# Fitting a minibinder to a DinB-like protein

The surface that concerns us lay across the helices and loops of a DinB-like domain-containing protein from Flavobacteriales. It offered aromatic and aliphatic side chains, several histidines and a scattering of charges, and an 82-residue minibinder covered it. Every structure here, and every gain or loss in binding, came from computation and was not checked by experiment.

The target sequence: MTEAQILSRQLDKARELTRWYLSLMKTCDPYKTFEFDGKRFNSVIWEVGHLAMSENFLVNYLTYGPATKEDWFKQFAMGGDNKVTEEYPDFKEVLNSFKQIHNSTIEHINSLTDQDLDKPTKKEFNVADIKTVRDVIIHAIRHESIHTGHLGWLCKLHGVKSV

The starting binder: SIEEKIEELYEMLNSGKATLEELEEFLEEIEEEFAELQEEAAESGSSEEEDEEIAELEVDIGVLEFMYNLRKAGNSPFAFLF

The predicted pose of the binder on its target:
């Protein structure tokens, strides 16, 4: 297995748990928000949209891959109040993009050589010591896992019984 | 050009010298120019090549928005949650 194949496998394995949590919540309202002590948790749609947007920009674009844009990506950026509004897209649309972007991401990473992994990111990205294509992919694996954890909490808040 | 402004905003974001207000204003200027470009293309029609160029600019602007929002979150340990 090449380094790129190991990295893509790690990212896809992280997504496997994300997909499992989403399957457990398939009958839940993805727009529902929960509050504790006046603090709002992100909704299911926010987490899914955020992962789709982030993977598109962090992994596909910065690694010279096939990036796209959706009008709704800005709804799921950090720094907002993350309150569900009438401007939110349909969840089915977000979920489809989430799946399609990940398939493209895995295919793209699998095509990368060791030389590709050593290249600087397509645009300079001065966050968390991210300098190379490899660095971005390593960050993406961690980022997915953090948001998978958020979805695990959302399962509990929605009343999904553990097995 | 809009391309030159896009590159300048990337530099401003990465240097750390611009204020959040300056970054936001410049991003808004770019977004306004892009909206005018899209409107012009819709009114006059556009070639397949022009449509592809517009799509590439849109991706760049999306990345700039992403980087701006990350900068707005600051150096908090939660920057990676986004």
């Amino acid at each position: 297995m090449t380094e790129a194949q190991i990295l893509s496998r790690q990212l896809d394995k992280a997504r496997e748990l994300t997909r499992w949590y989403l399957s457990l919540m398939k009958t839940c309202d993805p727009y529902k928000t929960f509050e504790f002590d006046g603090k709002r948790f992100n909704s299911v749609i926010w987490e899914v949209g955020h992962l789709a947007m982030s993977e598109n920009f962090l992994v596909n674009y910065l690694t010279y891959g096939p990036a796209t844009k959706e009008d709704w990506f800005k709804q799921f950026a950090m720094g907002g109040d993350n309150k569900v509004t009438e401007e939110y897209p349909d969840f089915k649309e977000v979920l489809n993009s989430f799946k399609q972007i990940h398939n493209s991401t895995i295919e793209h990473i699998n095509s990368l050589t060791d030389q590709d992994l050593d290249k600087p990111t397509k645009k300079e990205f001065n966050v968390a010591d991210i300098k190379t294509v490899r660095d971005v992919i390593i960050h993406a694996i961690r980022h997915e896992s953090i948001h998978t954890g958020h979805l695990g909490w959302l399962c509990k808040l929605h009343g999904v019984k553990s097995v | 050009s809009i391309e030159e402004k896009i590159e300048e905003l990337y530099e401003m974001l990465n240097s750390g010298k611009a204020t959040l207000e300056e970054l936001e204003e410049f991003l808004e200027e770019i977004e306004e120019e892009f909206a005018e470009l899209q409107e012009e293309a819709a009114e006059s029609g556009s070639s397949e090549e022009e449509d592809e160029e517009i799509a590439e600019l849109e991706v760049d602007i999306g990345v700039l928005e992403f980087m701006y929002n990350l900068r707005k979150a600051g150096n908090s340990p939660f920057a990676f949650l986004f």

At the outset, the binder's third helix ran along target Phe57, Tyr61 and Phe125. Its first helix met the target loop around Lys123, and its tail lay near target His139 and Ile146. Each trial mutated the working design, the best binder up to that point.

## The tail and the first helix

We begin with F82I, which was neither a better nor a poorer predicted binder. At the tip of the tail, isoleucine preserved both the contact with target Met78 and the backbone hydrogen bond to target His50, so the ring seemed dispensable. The starting sequence remained the working design.

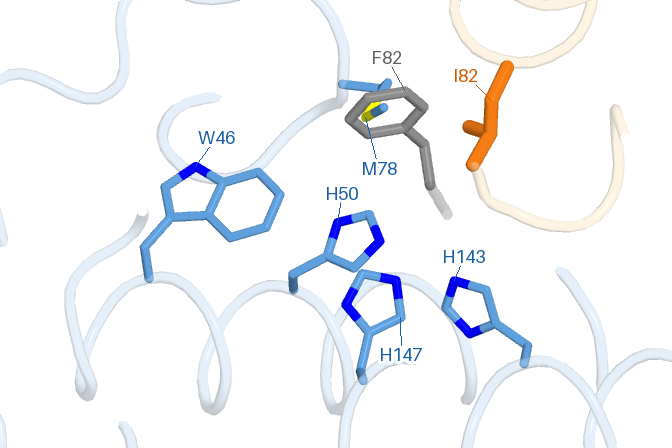
F82I near target His50 and Met78, with the old side chain gray, the new one orange and target residues blue. Throughout, dashed lines are the polar contacts of just the one model drawn; a bond that most other predictions lack is treated as absent in the text.

N14G/D60I gave a poorer predicted binder and was dropped. Binder Asn14 had hydrogen-bonded to the backbone of target Glu124 and Asn126, and binder Asp60 to target Tyr61. Neither new side chain could make such bonds, a plausible cost, but the variant could not be placed reliably and the two effects could not be separated.

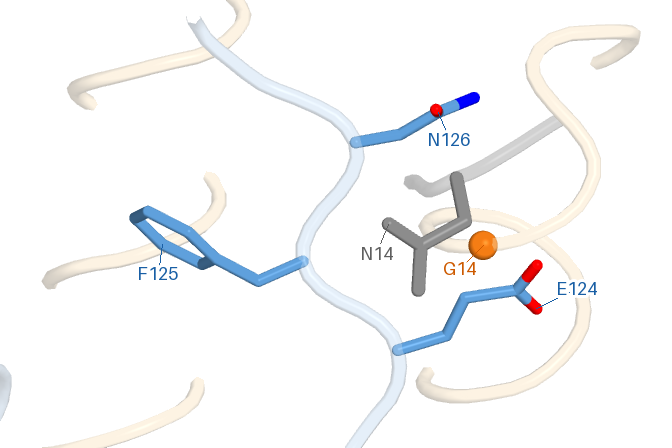
N14G beside target Glu124, Phe125 and Asn126.

## Along the third helix

With L57M/N69G came a better predicted binder, which became the working design. Binder position 57 had no consistent contact with the target as either leucine or methionine. Binder Asn69 had grazed target Ala77 and Met78, and glycine only brushed Met78. These contacts did not explain the gain.

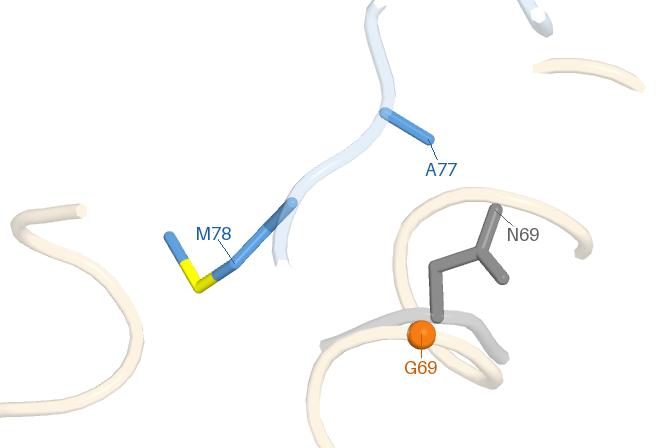
N69G beside target Ala77 and Met78.

V59I produced a far poorer predicted binder and was discarded. Binder Val59 had nestled among target Phe57, Tyr61, Ala67 and Thr68. Isoleucine added just one carbon, yet no dependable complex emerged, suggesting a niche with little room to spare.

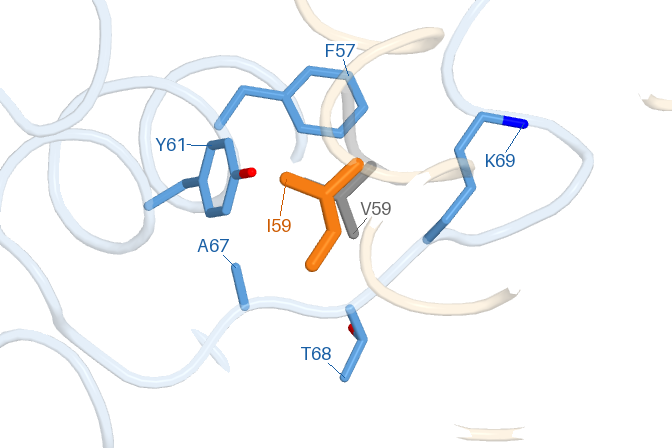
V59I laid onto the earlier design's pose, among target Phe57, Tyr61, Ala67, Thr68 and Lys69.

V63D/E65D was a much poorer predicted binder, and we leave it behind. Binder Val63 had rested against target Phe57 and Tyr61, and binder Glu65 against target Lys74. The variant's position was uncertain. Pressing a carboxylate against two aromatic rings would probably be costly, although shortening Glu65 may also have contributed.

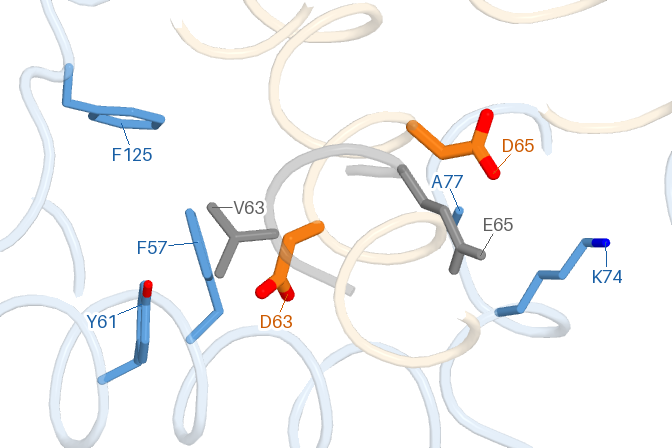
V63D/E65D with target Phe57, Tyr61, Lys74, Ala77 and Phe125.

V63F, in turn, made a far better predicted binder and took over as the working design. Phenylalanine retained valine's partners, target Phe57 and Tyr61, and reached on to target Leu62 and Lys123. The ring apparently filled a hydrophobic space that valine had left partly empty. Elsewhere, binder Glu31 gained a salt bridge to target Lys74 and binder Tyr10 a hydrogen bond to the backbone of target Glu124, while binder Glu56 lost its bridge to target Lys122.

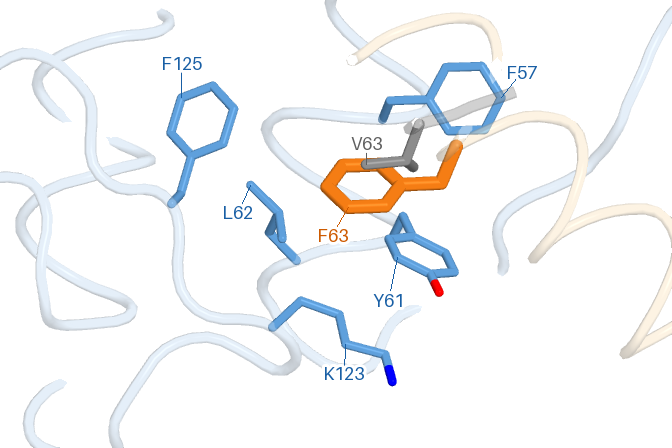
V63F among target Phe57, Tyr61, Leu62, Lys123 and Phe125.

G62W/L81Y yielded a far poorer predicted binder and was not kept. Binder Gly62 had only skimmed target Phe57 and Lys69, whereas tryptophan pressed against both, plus Glu70, Asp71 and Phe73. In the tail, Leu81 had touched target Arg142 and Ile146; tyrosine kept Ile146, added His139 and hydrogen-bonded to Arg142. But binder Val59 lost target Ala67 and Thr68, and the Glu31 salt bridge disappeared. Perhaps the added bulk pushed the helix out of its seat, despite the new contacts.

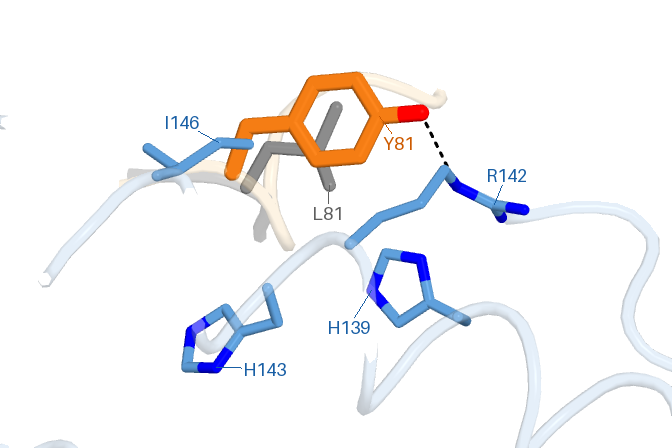
L81Y near target His139, Arg142, His143 and Ile146.

V59I, now alongside binder Phe63, was again a far poorer predicted binder and was rejected. Valine had been touching target Tyr61, Ala67 and Thr68, and isoleucine once more left the placement unresolved. Seeing this in two backgrounds strengthened the case for a tight size limit.

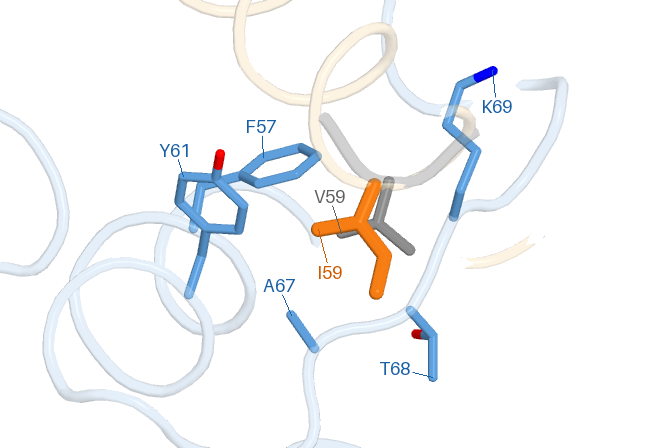
V59I laid onto the earlier design's pose, with target Phe57, Tyr61, Ala67, Thr68 and Lys69.

## The polar rim and the tail

A poorer predicted binder resulted from E31Y/E65D, so the working design stood. Binder Glu31, in the second helix, had formed a salt bridge with target Lys74, and binder Glu65 with target Lys69. Tyrosine found no lasting partner, and the shorter aspartate merely grazed Lys74. Losing both charge pairs was a likely cause, though their shares were unknown.

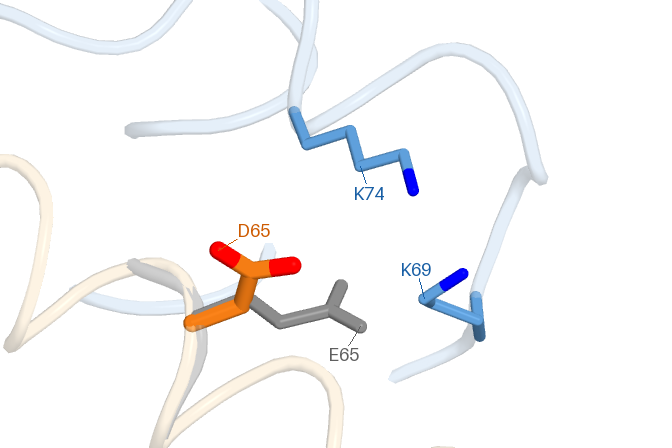
E65D near target Lys69 and Lys74.

N14E/L81I came out about level as a predicted binder and was not adopted. Binder Asn14 had by then only fleeting contact with target Glu124 and Asn126. Glutamate hydrogen-bonded to Asn126 but brought its negative charge up against Glu124. At binder position 81, isoleucine kept target Ile146 and traded Arg142 for His139 and His143. Either both mutations mattered little or their effects cancelled.

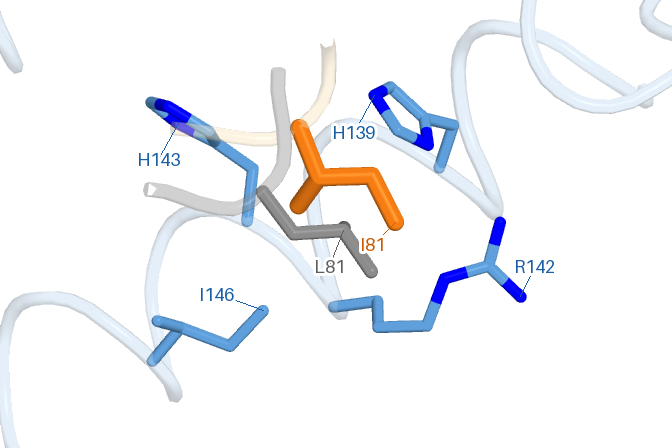
L81I beside target His139, Arg142, His143 and Ile146.

## The hydrophobic patches

F63M turned the working design into a much poorer predicted binder and was set aside. The binder's ring had spanned target Phe57, Tyr61, Leu62 and Lys123; with methionine, no trustworthy arrangement was found. Methionine is hydrophobic too, so the site seemed to reward the flat, rigid shape of a ring.

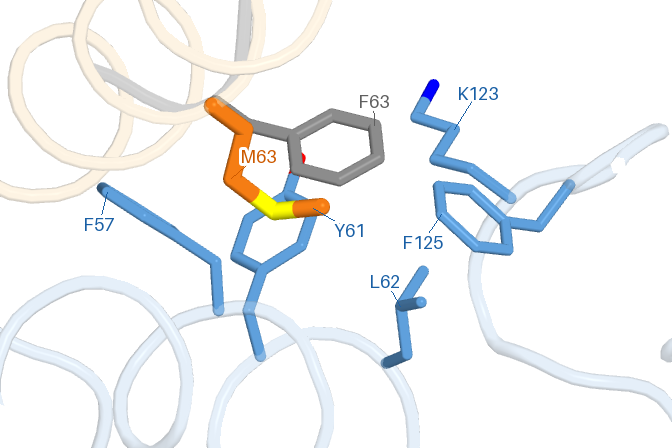
F63M laid onto the earlier design's pose, among target Phe57, Tyr61, Leu62, Lys123 and Phe125.

G69V/F80M was a far poorer predicted binder and went no further. Binder Gly69 had lightly touched target Ala77, Met78 and Gly79, and valine sat more firmly against the first two. In the tail, Phe80 had covered target Val127, Ala128 and His139; methionine kept His139 but swapped the others for Leu58 and Phe125. The salt bridges from binder Glu31 and Glu65 also vanished. Crowding by valine, which favors helices only weakly, or removal of the ring could have been responsible.

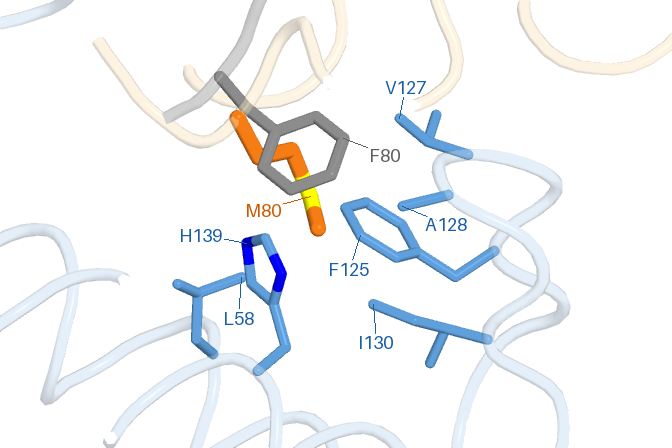
F80M with target Leu58, Phe125, Val127, Ala128, Ile130 and His139.

Y10F/F63Y proved a better predicted binder and became the working design. In the binder's first helix, Phe10 stayed against target Lys123 but gave up tyrosine's contact and backbone hydrogen bond with target Glu124. Binder Tyr63 touched the same residues as phenylalanine had. Binder Phe82 gained contact with target Met78, while binder Phe66 lost target Phe125. The contacts offered no clear reason for the improvement, and neither mutation could claim it alone.

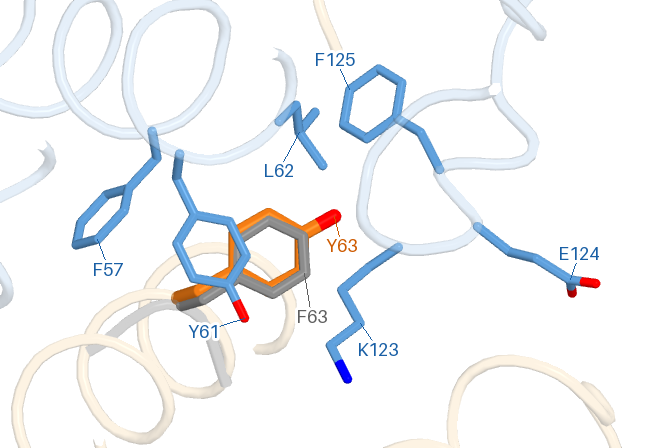
F63Y among target Phe57, Tyr61, Leu62, Lys123, Glu124 and Phe125.

## The edges of the third helix

For E58R/D60E the result was a poorer predicted binder, which was not retained. Binder Glu58 had lain against target Lys69, near the similarly charged Asp71. Arginine formed a salt bridge with Asp71 and a hydrogen bond to the Lys69 backbone, but put positive charge beside that lysine. At binder position 60, glutamate gained a bridge to target Lys123 and still touched target Tyr61, without aspartate's hydrogen bond to it. The new bridges apparently did not repay those costs.

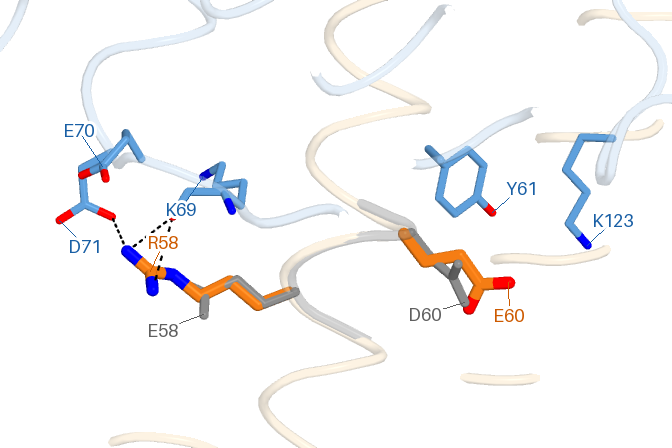
E58R/D60E with target Tyr61, Lys69, Glu70, Asp71 and Lys123.

G69S was about as good a predicted binder as the working design, which stayed in place. Like glycine, serine only brushed target Ala77 and Met78, though binder Lys72 lost its hydrogen bond to the backbone of target Gly79. There seemed to be room for a small side chain.

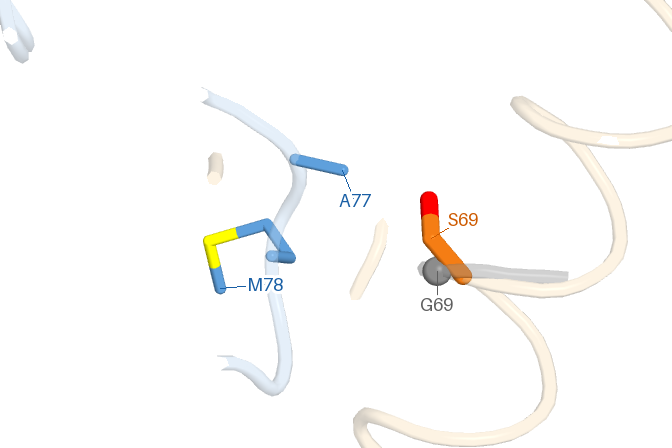
G69S beside target Ala77 and Met78.

## The interface as a whole

The best design overall carried Y10F, L57M, V63Y and N69G. It was a far better predicted binder than the start, with a confidently modelled interface.

Its sequence: SIEEKIEELFEMLNSGKATLEELEEFLEEIEEEFAELQEEAAESGSSEEEDEEIAEMEVDIGYLEFMYGLRKAGNSPFAFLF

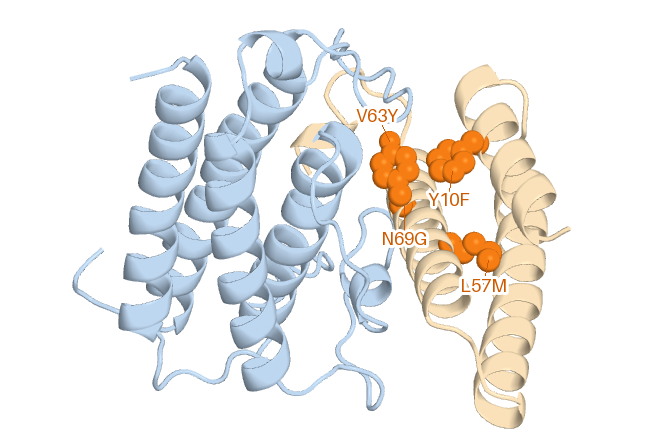
The final complex, with the target pale blue, the binder pale orange and side chains that differ from the start as orange spheres.

So what did this target want? Most clearly, the predictions favored an aromatic ring at binder position 63, against target Phe57, Tyr61, Leu62 and Lys123, and valine at 59, beside target Tyr61, Ala67 and Thr68. Isoleucine at 59 and methionine at 63 were the mutations to avoid. Binder Phe66, Met67 and Leu70 extended the hydrophobic face toward target Met53, Leu58, Met78 and Phe125, but were never varied.

Less directly, since the evidence came largely from paired mutations, the predictions favored small residues at binder positions 62 and 69, phenylalanine at 80, aspartate at 60 for target Tyr61, and glutamates at 31 and 65 for target Lys74 and Lys69. Binder positions 81 and 82 appeared to tolerate isoleucine. Added contacts helped predicted binding when a ring fitted the aromatic patch, but extra bulk and new salt bridges elsewhere were no guarantee of a gain.